Antibody variants against a Clostridium perfringens protein

Our target was a putative transcriptional regulator from Clostridium perfringens: MAKLRNLRIDKVLSQREVAALIGKNVSFISDLENNKIKDMKLSTACQLSKIYGIDPINMYHLIME

Our starting binder was an antibody Fv: VH: QVQLVQSGAEVKKPGASVKVSCKGSGYSFSKVFIHWVRQAPGQRLEWIGEIYTPNNTPYYNQKFKGRVTLTVDISASTAYMELSSLRSEDTAVYYCARNVKLGIVFITMAVWGQGTLVTVSS VL: DVVMTQSPLSLPVTPGEPASISCRSSQSLLDDDGINELNWYLQKPGQSPQLLIYGASNRASGVPDRFSGSGSGTDFTLKISRVEAEDVGVYYCMQLLTNSITFGQGTKVEIK

In silico complex, binder last:
């Protein structure tokens, strides 16, 4: 939630920019950061981990907590 | 300080393709978004798409998806826009633009190239 | 797509007088971070667009303080406190909240 948003802000990226990088609608990033997403493809988690510079396992834990 | 220099004007026939280049000078292309925008005569600006230079990742305006390809050669500090299956309504000035970092803020389309006129006529 | 509507579309002015340009979006441009994702550009005759205002109200580097932006949500305004001859051209608002970036129709400012 707040941790995921903070990772994006630390990279100086808007929600629109992250959405563009992973080929998703901006609403997907907004829903993800507001804990409205209950499940995520492994490929998407890997894309986000590369953008935020964290290990994919840690990314999965942030999303699924 | 930061400049974007585009390739020269092009005249094309319908059905052809055009590839416009956008070369950065003064600063690295390594961590930016490069946007492409066009302007038909007397018309508003129209966004074509963007590309993130570190991983060569494009995102396209749906209107152009399937006809446009955006690429970057980081070693040459040059971005490219290729538009295929040209029609007369594609006659426009094509601009590249990049973001600029101000402290911890990136400002979208802060620096623009000089524009490239592409004329499509039979 | 988010529709951006500018008014007026044509704005003849006398040098030294104020000018005001309106931009309205079909949906709110306020993002989750509290930023209005709206930029203003000036395209002088024969030139590329140049950035004037980002984030609805922040002047870009080198832009004179006679230019100011205001507004939030769906209604935005660009003001020029005292128009100069060099300010002629077409002014565009641009939204960058959604994936597909869109521009207003433009407002042509010219000396009468």
């Amino acid at each position: 939630m707040a941790k995921l948003r903070n990772l994006r802000i630390d990279k100086v990226l808007s929600q629109r920019e992250v959405a563009a990088l992973i080929g998703k609608n901006v609403s997907f990033i907004s829903d993800l950061e507001n804990n409205k997403i209950k499940d995520m493809k492994l490929s998407t988690a890997c894309q986000l981990s590369k953008i935020y510079g964290i290990d994919p396992i840690n990314m999965y834990h942030l999303i699924m907590e | 300080q930061v400049q974007l220099v585009q390739s020269g004007a092009e005249v094309k026939k319908p059905g052809a393709s055009v590839k416009v280049s956008c070369k950065g000078s003064g600063y690295s292309f390594s961590k930016v978004f490069i946007h492409w925008v066009r302007q038909a005569p007397g018309q508003r600006l129209e966004w074509i798409g963007e590309i993130y230079t570190p991983n060569n990742t494009p995102y396209y305006n749906q209107k152009f998806k399937g006809r446009v390809t955006l690429t970057v050669d980081i070693s040459a500090s040059t971005a490219y826009m290729e538009l295929s299956s040209l029609r007369s309504e594609d006659t426009a000035v094509y601009y590249c633009a990049r973001n600029v970092k101000l402290g911890i803020v990136f400002i979208t389309m802060a620096v623009w190239g000089q524009g490239t006129l592409v004329t499509v006529s039979s | 797509d988010v529709v951006m509507t500018q008014s007026p579309l044509s704005l003849p002015v006398t040098p030294g007088e104020p000018a005001s340009i309106s931009c309205r979006s079909s949906q709110s441009l306020l993002d989750d971070d509290g930023i209005n994702e709206l930029n203003w550009y000036l395209q002088k005759p024969g030139q590329s667009p140049q950035l004037l205002i980002y984030g609805a109200s922040n002047r870009a580097s080198g832009v004179p303080d006679r230019f100011s932006g205001s507004g939030s949500g769906t209604d935005f305004t660009l003001k020029i406190s005292r128009v100069e001859a060099e300010d002629v051209g077409v002014y565009y608002c641009m939204q960058l909240l959604t994936n597909s970036i869109t521009f207003g129709q433009g407002t042509k400012v010219e000396i009468k």

The site was largely helical, with the charged R16 and E17 between the nonpolar V12 and L13 and the nonpolar A20 and L21. The heavy chain faced this stretch, while the light chain reached R5, R8, Q15, R16 and residues from K24 to N34. Target residues appear without a prefix; binder residues take H: or L: and are numbered sequentially along each chain.

All structures and binding outcomes here were computed, and none was measured. Each trial edited the best design so far, which we will call the reference.

Trial 1. With H:F33I, H:E50F and L:N99L present, the binder's predicted hold on the target loosened greatly. H:F33 had rested on E17 and L21, H:E50 had formed a salt bridge with R16, and L:N99 had hydrogen-bonded to R16 and the backbone of K24 and V26. The variant could not be placed reliably. Replacing polar partners with nonpolar side chains was a plausible cause, but no single edit could be blamed.

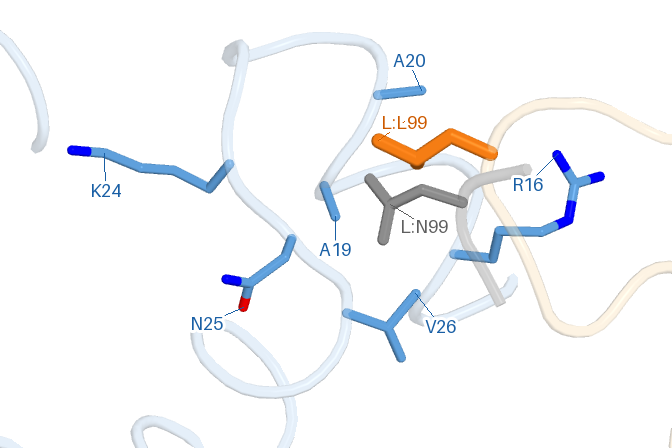
L:N99L near target R16, K24, N25 and V26, with the old side chain gray, the new one orange and target residues blue. Here and below, any dashes link polar atoms that lie close in one sampled model; the text counts only contacts that most of the models share.

Trial 2. Following L:E37Y, predicted affinity fell below that of the reference. The glutamate had made no lasting contact with the target, and the tyrosine variant had no dependable pose, so the contacts did not explain the loss.

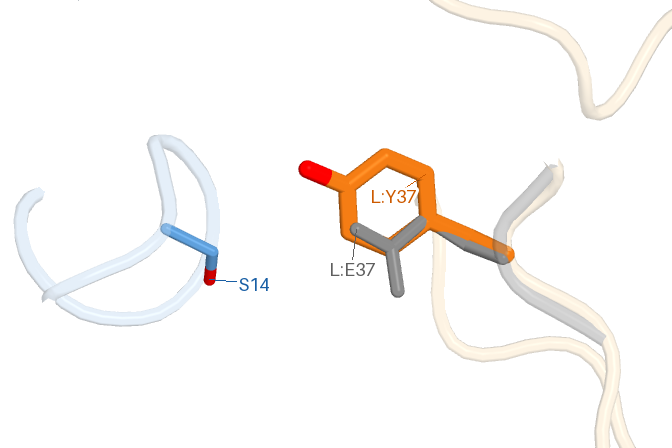
L:E37Y near target S14, with the variant laid onto the earlier pose.

Trial 3. Given H:T57D, H:Y59M and H:F106I, the variant was expected to fall short of the reference. The original residues had lain against L21, A20 and V12, respectively; where their replacements sat was uncertain. A charged aspartate may have suited nonpolar L21 poorly, although that edit was never tried alone.

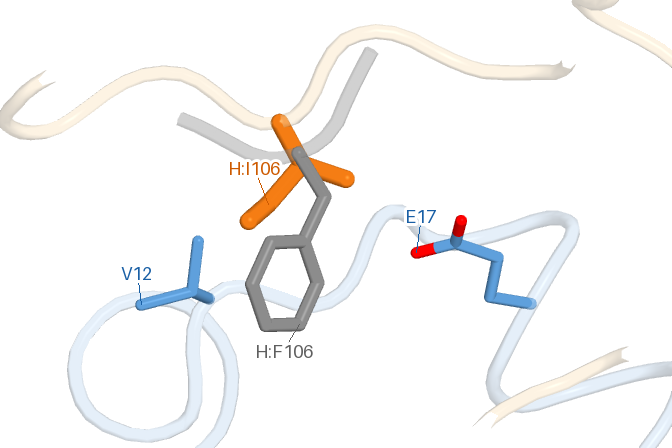
H:F106I near target V12 and E17, overlaid on the earlier pose.

Trial 4. After L:D33K, computed affinity was sharply reduced. This aspartate in the first light-chain loop had formed salt bridges with R5 and R8. No reliable complex emerged with lysine, which presumably brought repulsion where opposite charges had attracted.

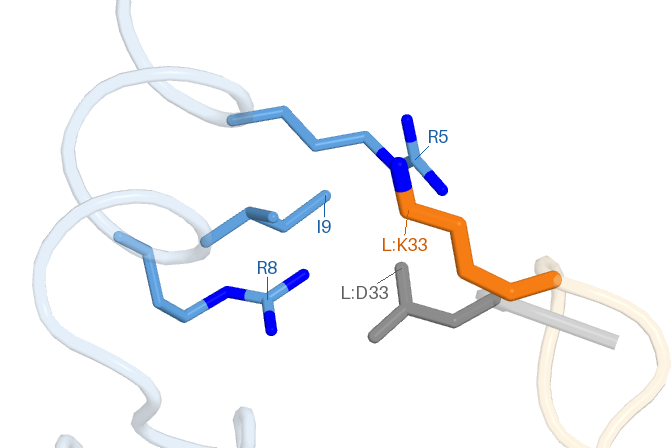
L:D33K near target R5, R8 and I9, overlaid on the earlier pose.

Trial 5. With H:V105T in place, the modelled hold stayed about the same. Valine in the third heavy-chain loop had only grazed V12, and the similarly sized but more polar threonine made no persistent contact. Little seemed to depend on that touch, and the starting design remained the reference.

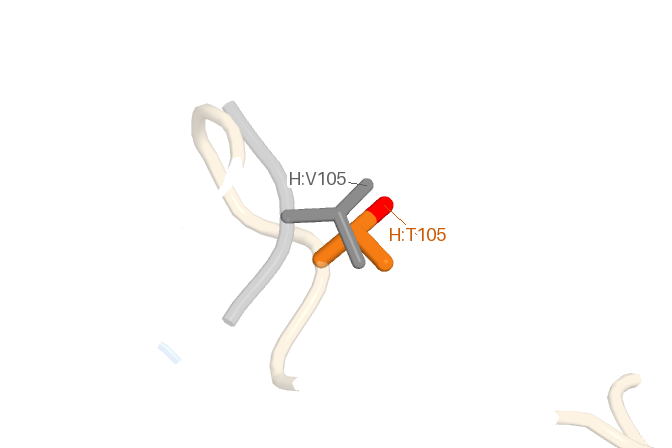
H:V105T, with the old binder laid onto the new pose and no target residue close enough to draw.

Trial 6. Following H:F106L, predicted affinity increased. Phenylalanine had packed against V12, whereas leucine merely brushed V12, S14 and E17. Elsewhere in the same loop, however, H:N99 gained a hydrogen bond to E17 and H:K101 settled against V12. The smaller side chain may have let its neighbours approach the target. This variant became the reference.

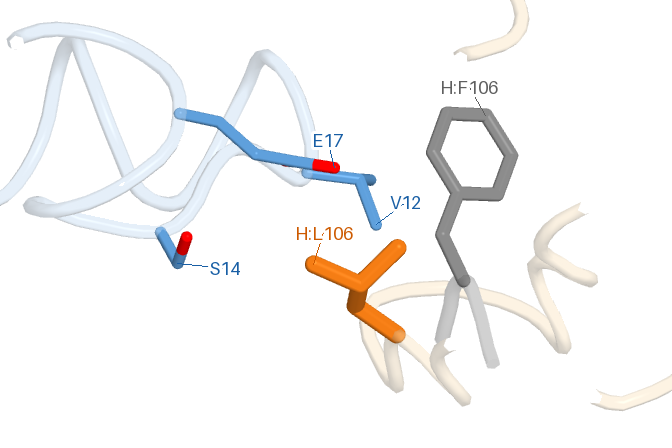
H:F106L beside target V12, S14 and E17.

Trial 7. Given H:F33Y, the variant was expected to bind far more weakly than the reference. The phenylalanine, in the first heavy-chain loop, had lain against E17 and L21. Tyrosine added only a hydroxyl, yet the variant had no trustworthy pose. Perhaps that group found neither room nor a hydrogen-bond partner.

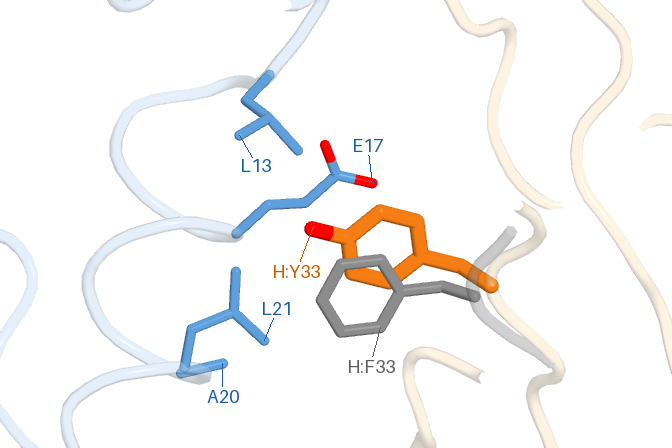
H:F33Y near target L13, E17, A20 and L21, overlaid on the earlier pose.

Trial 8. After L:D33Y, predicted affinity was much reduced. A neutral aromatic ring could not reproduce the aspartate's salt bridges to R5 and R8, and the binder's placement became uncertain. Lost charge, added bulk or both could have been responsible.

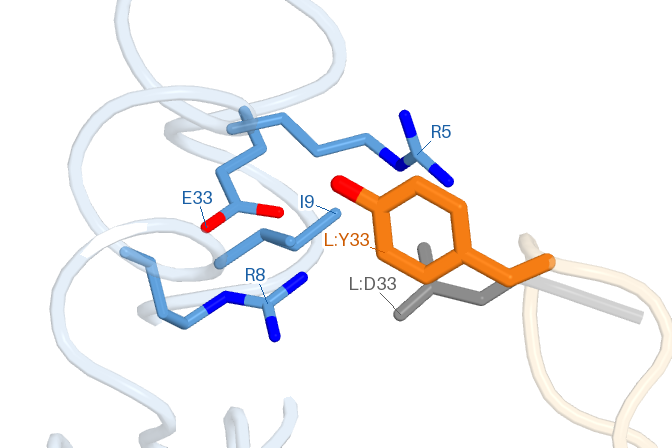
L:D33Y near target R5, R8, I9 and E33, overlaid on the earlier pose.

Trial 9. With H:F33M present, the computed hold loosened. Methionine still met E17 and L21 and also reached L13, but the binder shifted. H:H35 gained a hydrogen bond to E17, and H:Y52 to the backbone of K11. Meanwhile, H:E50 came close to the like-charged E17, and L:D32 lost its bonds to Q15 and S30. The flat phenyl ring had apparently helped seat both chains.

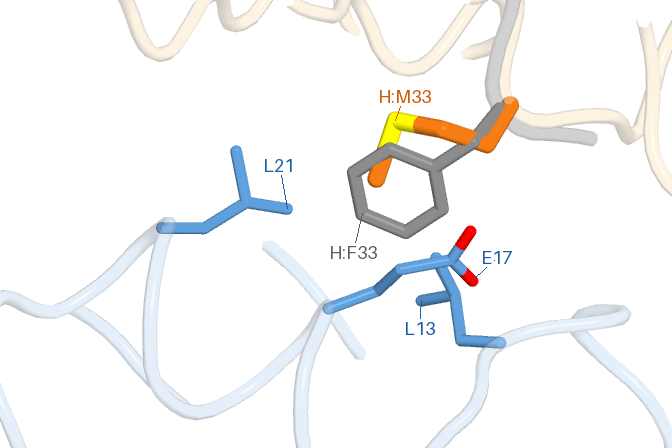
H:F33M near target L13, E17 and L21, with the old binder laid onto the new pose.

Trial 10. Following L:L96S, predicted affinity rose greatly. Leucine in the third light-chain loop had scarcely reached R16; serine hydrogen-bonded to it through its own backbone. In addition, H:F33 gained packing against A20, H:L106 against E17, and H:K101 bonded to the backbone of V12. These scattered gains suggested a better seating of the whole binder. The edit was carried forward.

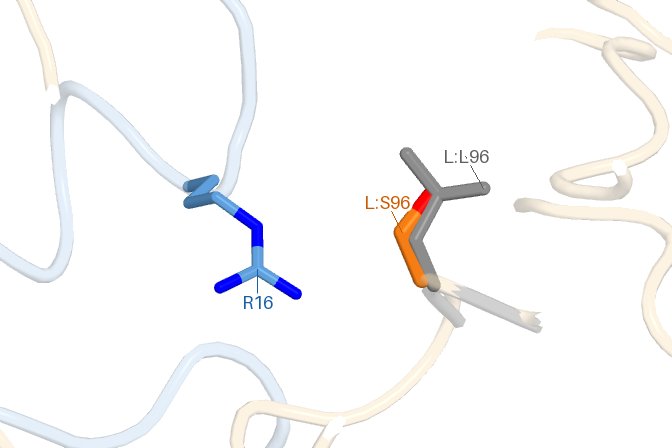
L:L96S near target R16, with the old binder laid onto the new pose.

Trial 11. Given L:S96F, the variant was expected to roughly equal the reference. The backbone hydrogen bond to R16 survived the large aromatic replacement. Neither serine's small size nor its hydroxyl therefore seemed essential, and why leucine had missed that bond remained unclear. Serine stayed.

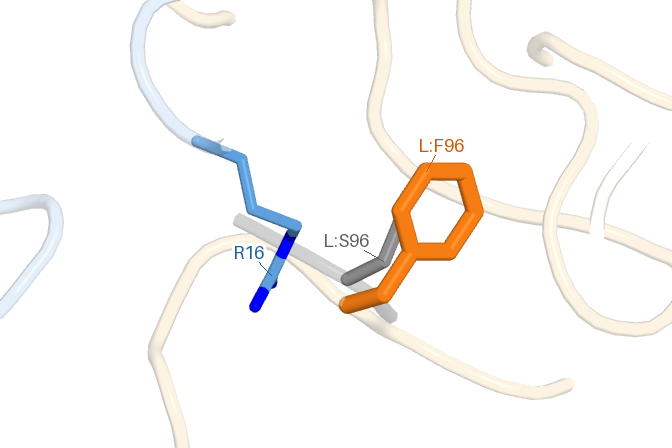
L:S96F beside target R16.

Trial 12. After L:D32T, modelled affinity was essentially unchanged. Aspartate had hydrogen-bonded to Q15, S30 and N34, though close to the negative E33. Threonine kept only the bond to Q15, and neighbouring L:D33 now lay near E33. Relief of repulsion at the edited position may have offset the lost bonds. The edit was not kept.

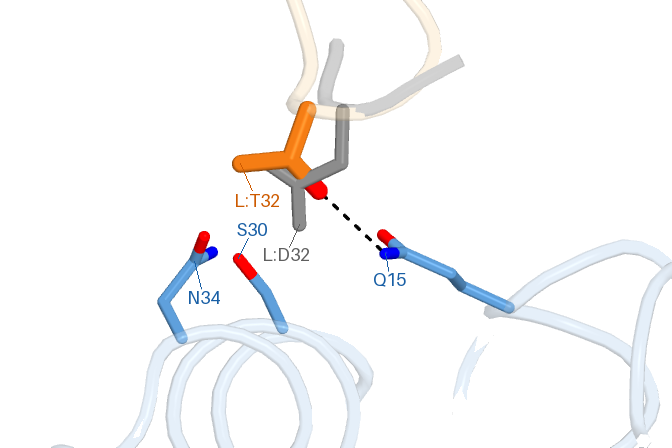
L:D32T beside target Q15, S30 and N34.

Trial 13. With H:F29L, H:N55V and H:P58T present, the predicted hold tightened. In the second heavy-chain loop, H:N55 had bonded to the backbone of A20 and L21, and valine instead packed against L21. The other edited positions made no steady contact before or after. A nonpolar partner for leucine was a reasonable explanation, but indirect effects of the other edits could not be excluded. All three entered the reference.

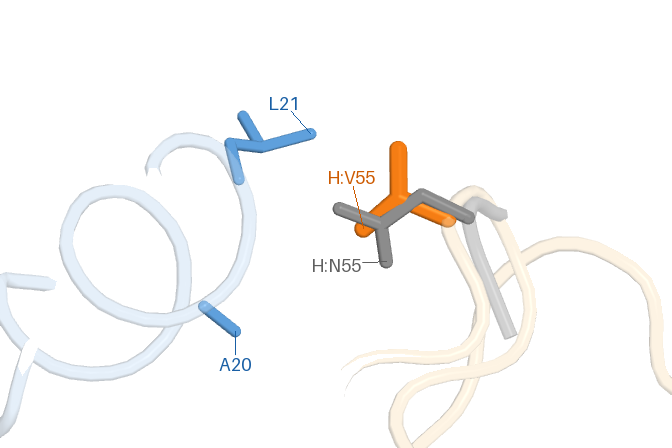
H:N55V beside target A20 and L21.

Trial 14. Following L:D33Q, predicted affinity was about maintained. The salt bridges to R5 and R8 gave way to a hydrogen bond with R8, while L:D32 took over pairing with R5, and L:N99 lost its packing on V26. In this design, then, a neutral polar residue seemed sufficient, perhaps because an acidic neighbour compensated. The reference retained aspartate.

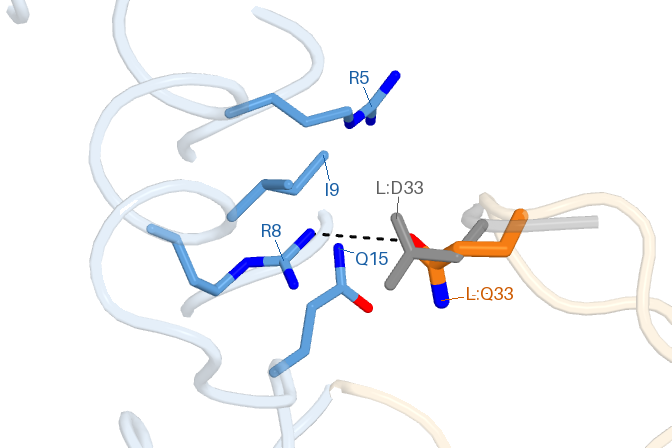
L:D33Q beside target R5, R8, I9 and Q15.

Trial 15. Given H:F33Q, H:L106V and L:T98I, the variant was expected to fall far short of the reference. H:F33 had covered R16, E17 and A20, but glutamine met only A20. H:L106 had covered S14, R16 and E17, but valine met only E17. The backbone bond from L:T98 to R16 gave way to glancing contact with R16 and N25, and contacts along the second heavy-chain loop rearranged. Thinner coverage of R16 and E17 probably mattered, though the edits' contributions could not be separated.

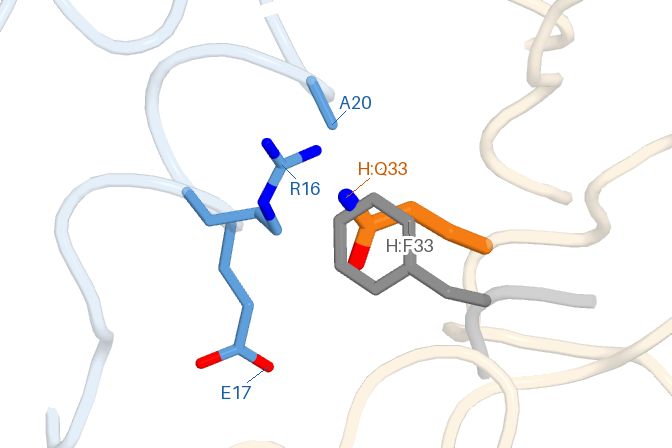
H:F33Q beside target R16, E17 and A20.

Trial 16. After L:N99Q, computed affinity was about the same. The longer amide preserved both the packing on V26 and the hydrogen bond to its backbone. Added packing on N25 and a bond from its own backbone to R16 brought no clear benefit, and asparagine stayed.

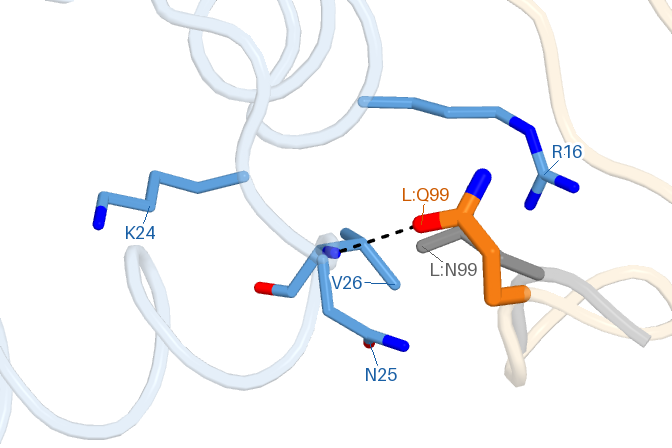
L:N99Q beside target R16, K24, N25 and V26.

Trial 17. With H:S30T, H:Y52F and H:I104T present, the predicted hold remained much as it was. Neither H:S30 nor its replacement engaged the target steadily. H:F52 lay against E17, A20 and L21 as tyrosine had, and H:T104 kept isoleucine's contacts with V12 and L13. The preserved packing plausibly explained the tolerance. These edits were not carried forward.

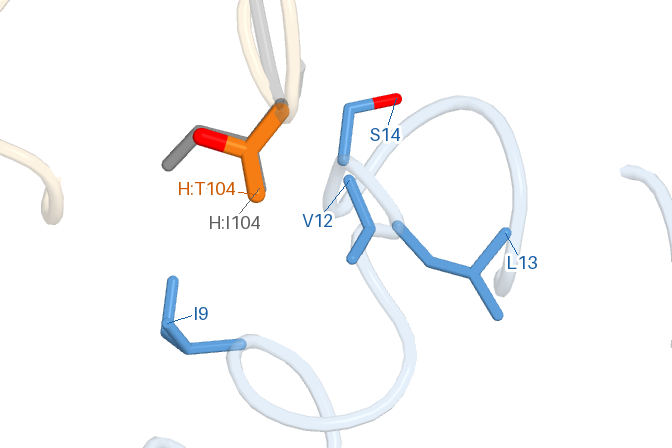
H:I104T beside target I9, V12, L13 and S14.

The best design overall was the one from trial 13, carrying H:F29L, H:N55V, H:P58T, H:F106L and L:L96S. Its interface was modelled with confidence, and it was predicted to bind far better than the start.

Its sequence was: VH: QVQLVQSGAEVKKPGASVKVSCKGSGYSLSKVFIHWVRQAPGQRLEWIGEIYTPVNTTYYNQKFKGRVTLTVDISASTAYMELSSLRSEDTAVYYCARNVKLGIVLITMAVWGQGTLVTVSS VL: DVVMTQSPLSLPVTPGEPASISCRSSQSLLDDDGINELNWYLQKPGQSPQLLIYGASNRASGVPDRFSGSGSGTDFTLKISRVEAEDVGVYYCMQSLTNSITFGQGTKVEIK

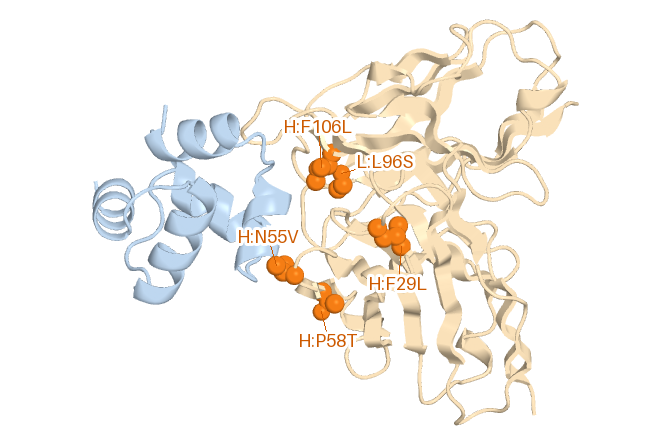
The whole final complex, with the target pale blue, the binder pale orange and side chains that differ from the start as orange spheres.

So what did this target want from a binder? At the centre, the predictions favored opposite charges, H:E50 for R16 and H:K101 for E17, along with backbone bonds to R16 from L:S96 and L:T98. Serine or phenylalanine served at L:96, where leucine did much less well. Around those charges they favored nonpolar packing, with phenylalanine at H:33 and leucine rather than phenylalanine at H:106.

On the flanks, the favored design covered A20 and L21 with an aromatic ring at H:52, supported by H:V55, H:T57 and H:Y59, while isoleucine or threonine at H:104 met V12 and L13. The light chain supplied polar partners: aspartate or threonine at L:32 for Q15, aspartate or glutamine at L:33 by R5 and R8, and an amide at L:99 for the backbone of V26.

The predictions argued against lysine or tyrosine at L:33, tyrosine or methionine at H:33, and tyrosine at L:37. They also disfavored combinations of edits that stripped packing and polar partners from R16 and E17.